The starting design was a 68-residue helical minibinder, set against a (2Fe-2S) ferredoxin domain-containing protein from Bacillota.

Target: MSNRPFRISIRFCGGCNPRIDRRRIAAEMKDCLVKSGYVVIYNSLNADFIIYLSGCTANCARRYSGSSTPAAVIAANTLDAVVVAEEQLGMQAIKKVRDSIGKLEKPLSS

Starting binder: SPEAMRAAAEFSGNMEAAELALDEGPKLLMEEPLSNLRDVRRRLLRNGMFHKARRARRMIRRLERALQ

The two are predicted to dock like this:
């Protein structure tokens, strides 16, 4: 079995987002995810999980709704349509990554 | 036009990804934004969006230089 590290894409899409600092949040998420052993790439659809950093709406994520790839959408000041304080957006998105991929990584005997 | 709106959105997102990748440094982060911007530039030109196309070309050149 291949021992390929999981790939997390952080995808900037949509227009500007005046509610949050998307570049800072992206950099913070990337640093944390890399420290956890994930490969992080920007603006790729070829990944095991995609974090969308959209503008004021979730329209770019809606455009890819046919994708089977697990995702979390940051739009305006929300994560998956739930309002979240800006300083917690990155952590909450990372939690969704860990919950999604961690189930696949767990060494279960059965 | 929906095509022009899509091209502008892809331009904006990939310019931001490219700028962040260049600031951070790792070549891996530059590869997809570069590939995307080449396609986006062609679409911008097709839609007459020449100012954005010029900006995309400059970024493509910056990324190509960084990847040498």
């Amino acid at each position: 079995m291949s021992n390929r590290p999981f790939r997390i894409s952080i995808r900037f899409c949509g227009g500007c987002n005046p509610r949050i600092d998307r570049r800072r949040i992206a950099a913070e998420m990337k640093d944390c995810l890399v420290k956890s052993g994930y490969v992080v790439i920007y603006n790729s659809l070829n990944a095991d999980f995609i974090i969308y950093l959209s503008g004021c709406t979730a329209n770019c994520a809606r455009r890819y709704s046919g994708s089977s790839t697990p995702a979390a959408v940051i739009a305006a000041n929300t994560l998956d349509a739930v309002v979240v304080a800006e300083e917690q957006l990155g952590m909450q998105a990372i939690k969704k990554v860990r919950d999604s991929i961690g189930k696949l990584e767990k060494p279960l005997s059965s | 036009s929906p095509e022009a709106m899509r091209a502008a959105a892809e331009f904006s997102g990939n310019m931001e990804a490219a700028e962040l990748a260049l600031d951070e440094g790792p070549k891996l982060l530059m590869e997809e934004p570069l590939s995307n911007l080449r396609d986006v530039r062609r679409r911008l030109l097709r839609n007459g969006m020449f100012h954005k196309a010029r900006r995309a070309r400059r970024m493509i050149r910056r990324l190509e230089r960084a990847l040498q």

The binder's first helix lay across the target's Phe12, Tyr42 and Asn43, with acidic side chains reaching toward the target's Arg11, Arg22, Arg23 and Lys30. Its second helix covered the target's stretch from Ile41 to Ser44. All structures and binding changes described here were computed, not observed in an experiment. Each candidate added mutations to the best binder so far, the incumbent, and was compared with it.

## Candidate 1: A21V/L28S

Ala21, in the binder's first helix, rested against target Tyr42, while Leu28, in the second, touched target Ile41. With A21V/L28S, predicted binding was far weaker, and no reliable pose emerged. Valine's branched side chain is awkward in a helix and serine gives up nonpolar surface, so either could have been responsible.

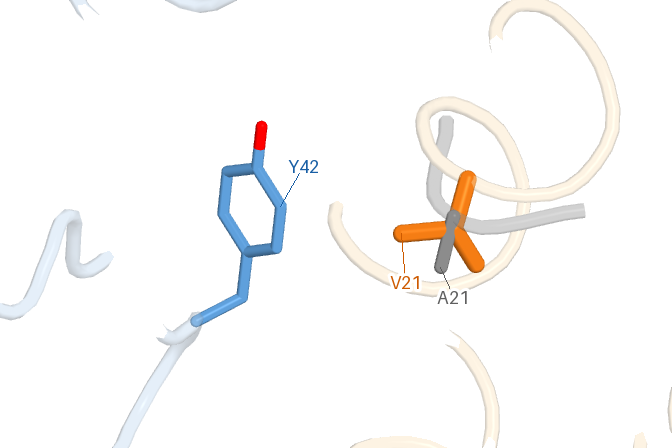
A21V beside target Tyr42, with the old side chain gray, the new one orange and the target's residues blue. In every panel, a dashed line is a polar contact in that particular model; the description keeps to bonds found in a majority of the models.

## Candidate 2: D23E/E24Q

Binder Asp23 only grazed target Arg23. Binder Glu24 packed and hydrogen-bonded against target Tyr42 and formed a salt bridge with target Lys30, but also lay near the target's like-charged Asp31. D23E/E24Q strengthened predicted binding and became the incumbent.

Glu23 still made little contact. Gln24 kept the tyrosine interactions while shedding both the salt bridge and the repulsion. A neutral amide may have suited these mixed charges better, although the mutations were not tested apart.

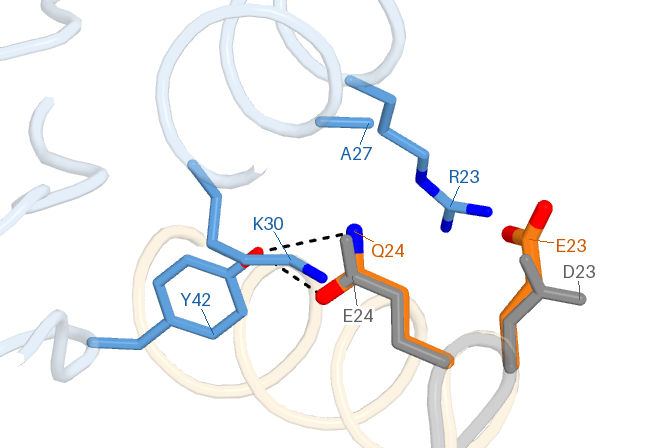
D23E/E24Q with target Arg23, Ala27, Lys30 and Tyr42.

## Candidate 3: A21V/L29K

Binder Ala21 and Leu29 both packed against target Tyr42, one from each helix. Predicted binding fell sharply with A21V/L29K, and the complex could not be placed with confidence. Lysine may have been costly on a nonpolar patch near target Lys30, but the valine confounded that reading.

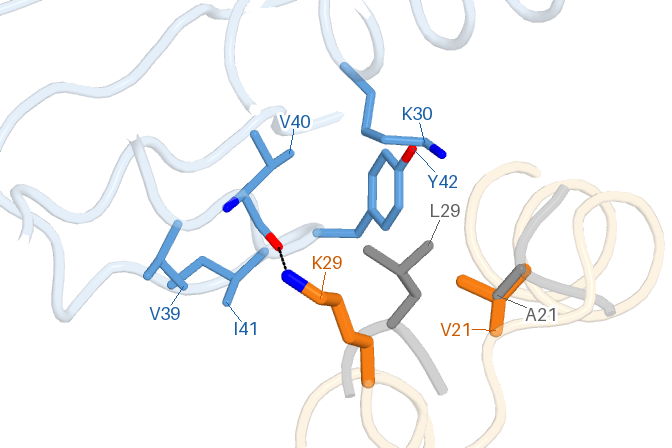
A21V/L29K with target Lys30, Val39, Val40, Ile41 and Tyr42.

## Candidate 4: E16Q/A17L

In the binder's first helix, Glu16 lay against target Phe12 and Arg23, and Ala17 against target Asn43. E16Q/A17L gave much weaker predicted binding, without a dependable pose. Removing an acid near the target's arginines could have hurt, as could fitting leucine into a space occupied by a methyl group.

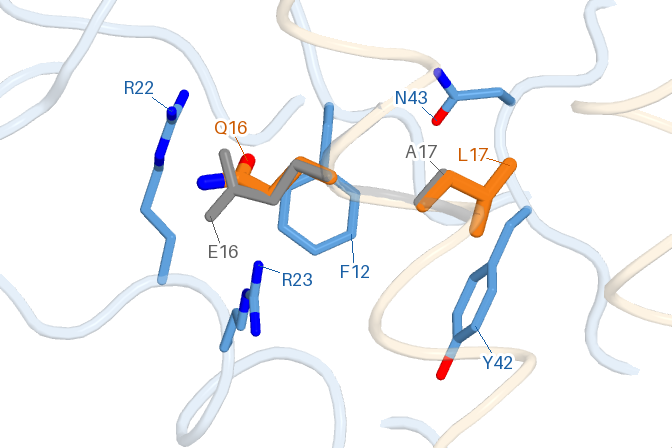
E16Q/A17L laid onto the earlier design's pose, with target Phe12, Arg22, Arg23, Tyr42 and Asn43.

## Candidate 5: E16D/Q24M

E16D/Q24M shortened the binder's acid beside target Phe12 and Arg23 and replaced the amide that packed and hydrogen-bonded against target Tyr42. The pair was predicted to bind far more weakly, and its placement was uncertain. Aspartate has less reach than glutamate, and methionine is a poor hydrogen-bond partner; either loss might have mattered.

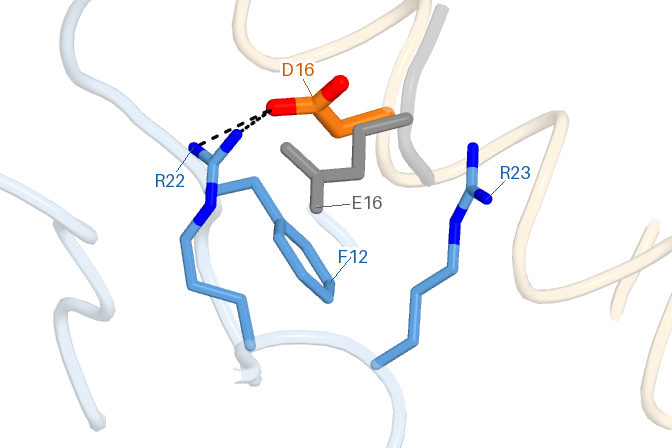
E16D with target Phe12, Arg22 and Arg23.

## Candidate 6: A21V/L29M

A21V/L29M altered the binder's Ala21 and Leu29, both in contact with target Tyr42. Predicted binding was much weaker, with no convincing arrangement of the chains. Methionine preserved the nonpolar character of position 29, which cast suspicion on the valine shared with candidates 1 and 3, though A21V was never tested alone.

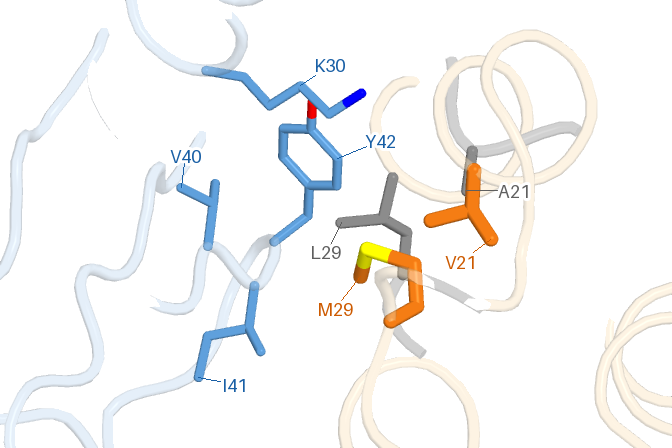
A21V/L29M with target Lys30, Val40, Ile41 and Tyr42.

## Candidate 7: E10A

Binder Glu10, early in the first helix, formed a salt bridge with target Arg11 and a hydrogen bond with target Tyr64. E10A alone caused a large drop in predicted binding and left the pose unresolved. Alanine can make neither interaction, so the carboxylate probably anchored this end of the helix.

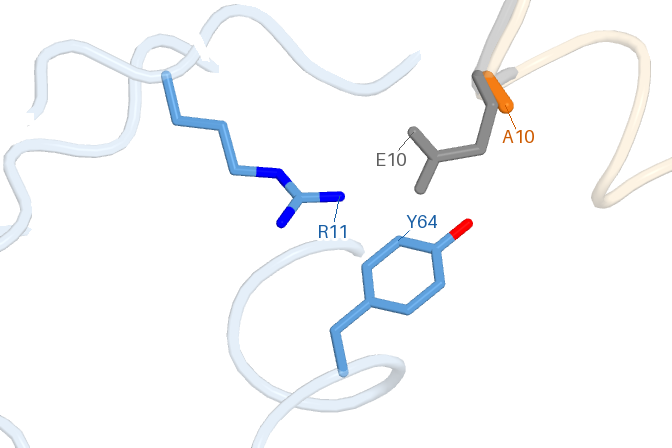
E10A laid onto the earlier design's pose, with target Arg11 and Tyr64.

## Candidate 8: G13S/E19D

Binder Gly13 hydrogen-bonded to target Asn43 through its backbone, and binder Glu19 by now only brushed target Arg23. Predicted binding was stronger with G13S/E19D, which was carried forward.

Ser13 kept the backbone bond and added hydrogen bonds to target Asn43 and the backbone of target Phe12. Asp19 formed a salt bridge with target Arg23, and nearby packing shifted, bringing binder Ala17 onto target Phe12. A small hydroxyl seemed well suited to the polar groups around it, but either mutation could have supplied the gain.

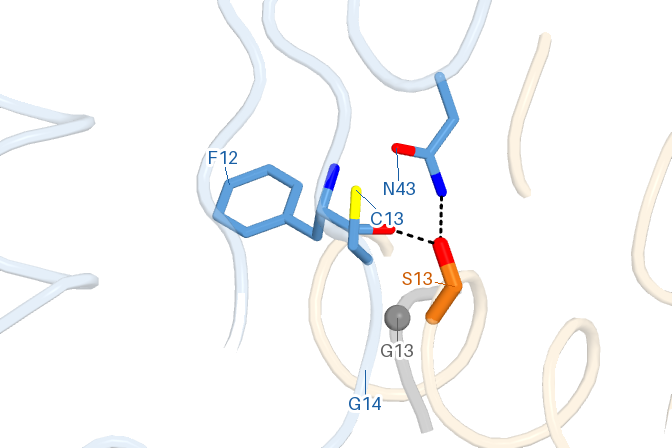
G13S with target Phe12, Cys13, Gly14 and Asn43.

## Candidate 9: E23R/N36S

In the new incumbent, Glu23 formed a salt bridge with target Arg23, while Asn36, in the second helix, hydrogen-bonded to the backbone of target Asn43. E23R/N36S greatly weakened predicted binding, and no trustworthy pose remained. Setting arginine against arginine was a plausible cause, though serine may also have been too short to reach the target backbone.

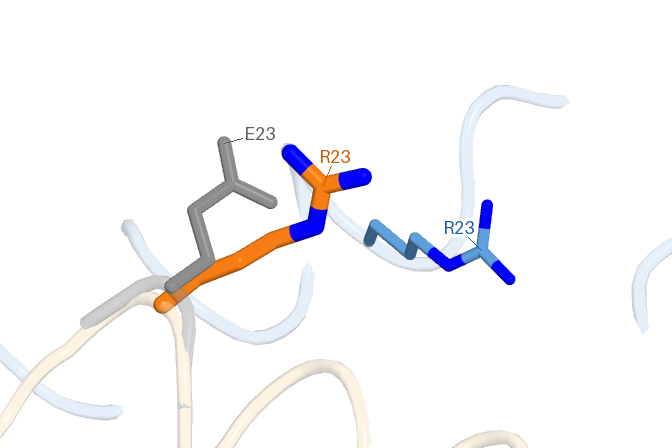
E23R with target Arg23.

## Candidate 10: L29K

Binder Leu29 covered target Val40, Ile41 and Tyr42. On its own, L29K made predicted binding far weaker. The lysine found no lasting contact, and although other contacts appeared, binder Ala21 lost its packing and binder Gln24 its hydrogen bond with target Tyr42. The leucine evidently helped seat the binder on a nonpolar patch ill suited to a charge.

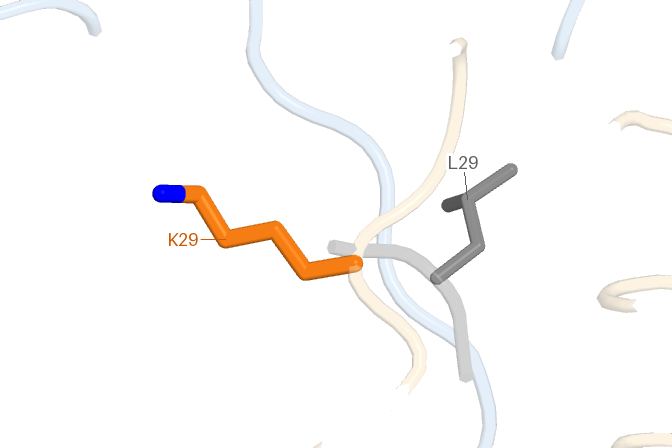
L29K with the old binder laid onto the new pose, where no target residue is close enough to be drawn.

## Candidate 11: S13W

Binder Ser13 hydrogen-bonded to target Asn43 and the backbone of target Phe12. S13W brought far weaker predicted binding and no settled pose. Tryptophan removed the hydroxyl and was probably too large for a position so close to the target's backbone.

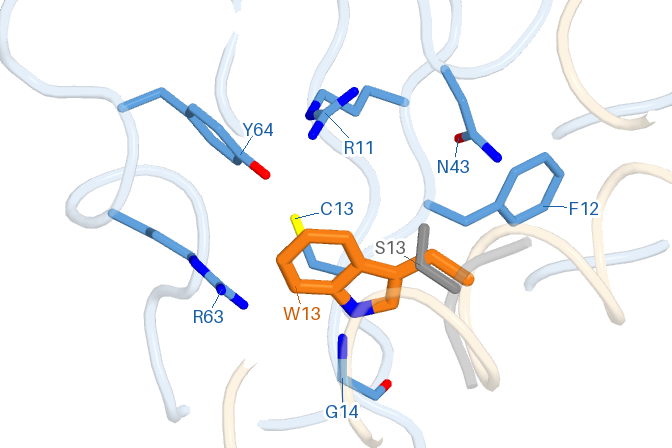
S13W with target Arg11, Phe12, Cys13, Gly14, Asn43, Arg63 and Tyr64.

## Candidate 12: P26D

Pro26, in the loop between the binder's first and second helices, had no persistent contact with the target. P26D was predicted to bind more strongly and took over as incumbent.

Asp26 formed a salt bridge with target Lys30, which had lost its acidic partner in candidate 2. This pairing apparently outweighed the loss of contact between binder Leu28 and target Ile41.

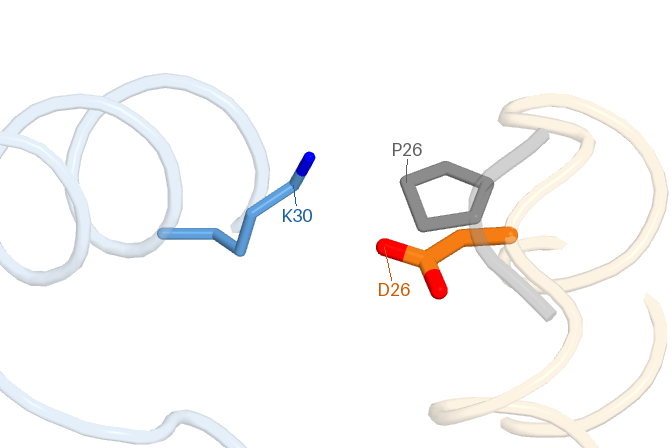
P26D with target Lys30.

## Candidate 13: A21M/Q24E

Binder Ala21 packed against target Tyr42, and binder Gln24 hydrogen-bonded to the same residue. Under A21M/Q24E, predicted binding weakened greatly.

Met21 still touched the tyrosine, and Glu24 kept the hydrogen bond while adding a salt bridge with target Lys30. However, binder Leu29 lost its hold on target Ile41 and Tyr42. The larger methionine may have displaced it, though the restored charge could also have contributed.

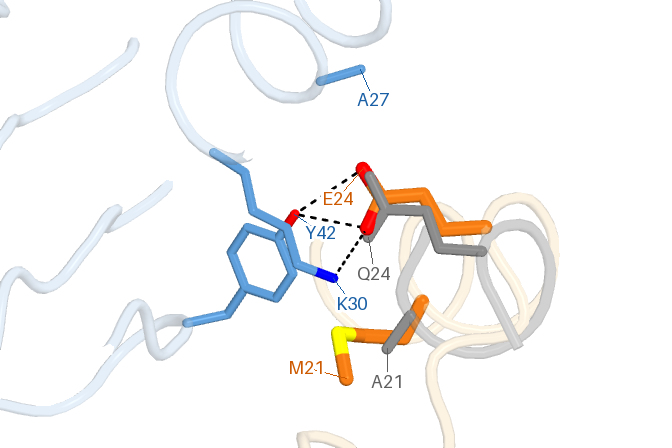
A21M/Q24E with target Ala27, Lys30 and Tyr42.

## Candidate 14: E23F/N36H

E23F/N36H replaced the binder's acid paired with target Arg23 and its amide bonded to the backbone of target Asn43. Predicted binding was weaker. His36 preserved the hydrogen bond and added packing against that asparagine, whereas Phe23 scarcely reached the arginine, making the lost salt bridge the likelier cause.

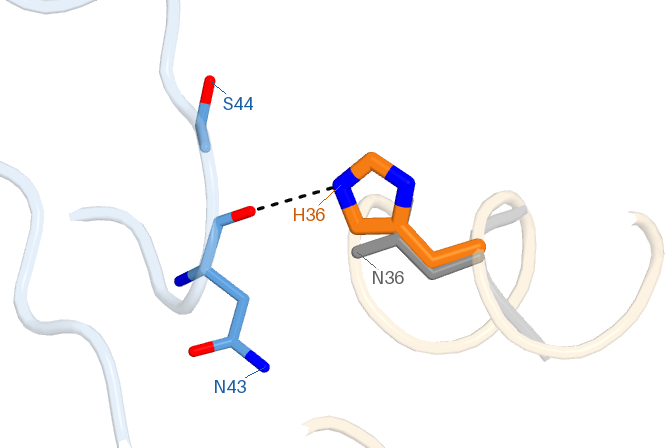
N36H with target Asn43 and Ser44.

## Candidate 15: D19E/E32Q

Binder Asp19 formed a salt bridge with target Arg23, and Glu32, in the binder's second helix, rested on target Ser44. D19E/E32Q left predicted binding essentially unchanged, and the incumbent stayed. Gln32 kept the serine contact, while Glu19 only skimmed the arginine. Unless the effects cancelled, neither the charge at 32 nor the bridge from 19 was critical.

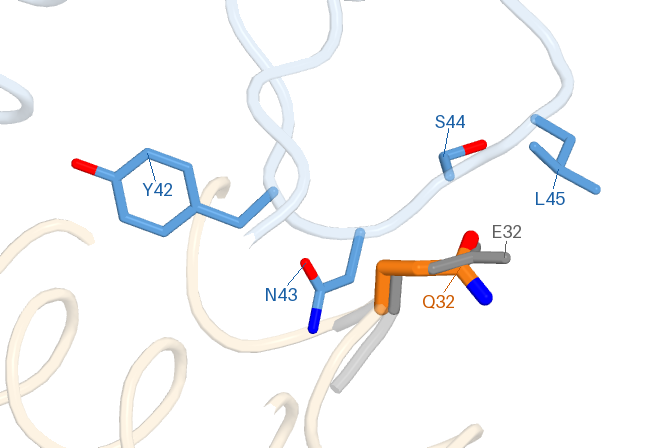
E32Q with target Tyr42, Asn43, Ser44 and Leu45.

## Candidate 16: S13I/L29W

Binder Ser13 hydrogen-bonded to target Phe12 and Asn43, and binder Leu29 packed against target Lys30, Val40, Ile41 and Tyr42. Much weaker predicted binding followed S13I/L29W, with no credible pose. Isoleucine added bulk and removed the hydroxyl, as tryptophan had at position 13, while the large ring at 29 may have fitted poorly too.

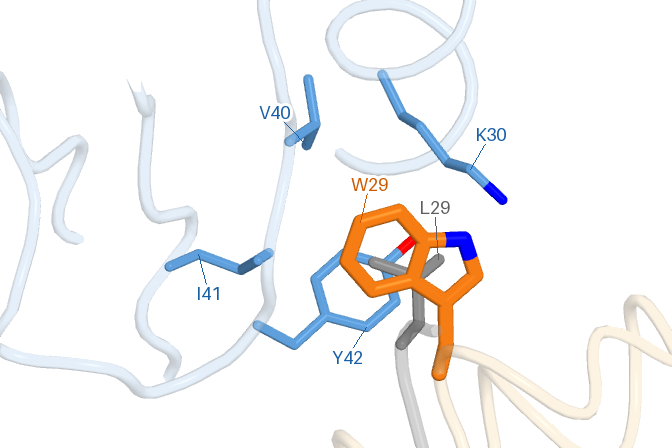
L29W with target Lys30, Val40, Ile41 and Tyr42.

## Candidate 17: N14A/D19E

In the binder's first helix, Asn14 hydrogen-bonded to target Asn43 and Asp19 paired with target Arg23. N14A/D19E was far weaker in predicted binding.

Glu19 kept the salt bridge, but Ala14 hardly touched target Asn43, and binder Asn36 also lost its bond to that residue. Since D19E had been tolerated in candidate 15, the disrupted hydrogen-bond network was the more probable explanation.

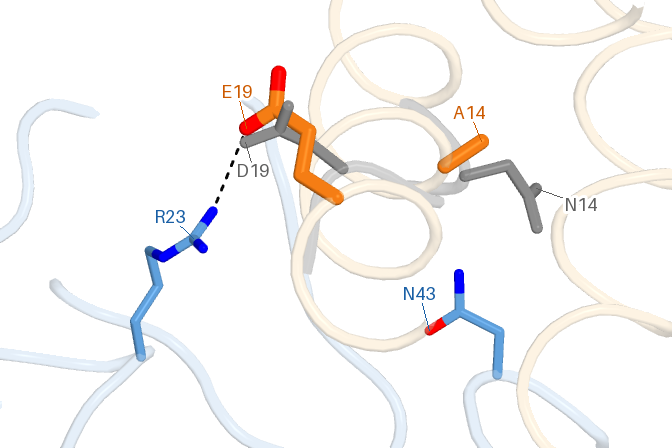
N14A/D19E with target Arg23 and Asn43.

## Candidate 18: E23G

Binder Glu23, late in the first helix, formed a salt bridge with target Arg23. E23G weakened predicted binding. The bridge disappeared, and binder Leu20 came off target Tyr42, although binder Glu16 gained packing against target Arg22. The missing charge probably mattered, and glycine may also have loosened the helix.

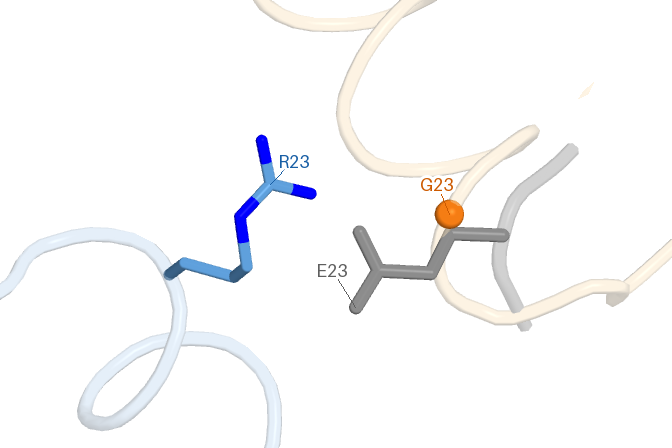
E23G with target Arg23.

## The final design and the target's preferences

The best design overall was candidate 12, carrying G13S/E19D/D23E/E24Q/P26D. Its predicted binding was far stronger than the starting design's, and its interface was modelled with confidence.

Final binder: SPEAMRAAAEFSSNMEAADLALEQGDKLLMEEPLSNLRDVRRRLLRNGMFHKARRARRMIRRLERALQ

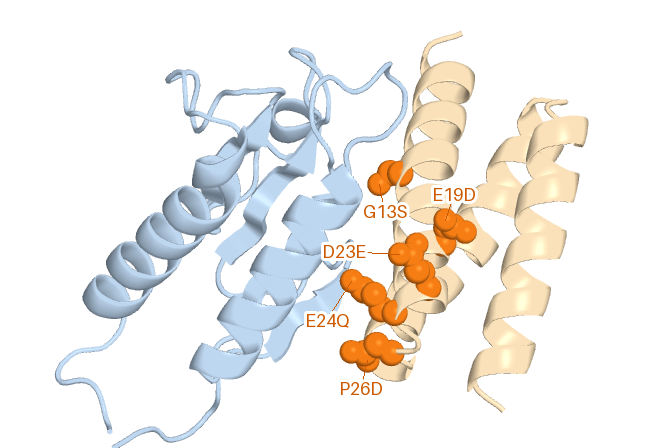
The final complex, with the target pale blue, the binder pale orange and side chains that differ from the start as orange spheres.

The predictions favored a nonpolar center over target Phe12 and Val40 to Tyr42, supplied by binder Ala17, Leu20, Ala21 and Leu29. Every candidate that enlarged either alanine fared badly, though always alongside another mutation. Beside this center, they favored compact hydrogen-bonding side chains: binder Ser13, Asn14 and Asn36 around target Asn43, and neutral Gln24 at target Tyr42.

Around the edge, they favored acids facing the target's basic residues. The evidence was clearest for binder Glu10 at target Arg11, Glu23 at target Arg23 and Asp26 at target Lys30. Binder Glu16 also paired with target Arg22, while positions 19 and 32 appeared more forgiving. The changes to avoid, on these predictions, were bulk at binder position 13, lysine at 29, loss of the acids at 10 and 23, and probably loss of the amide at 14.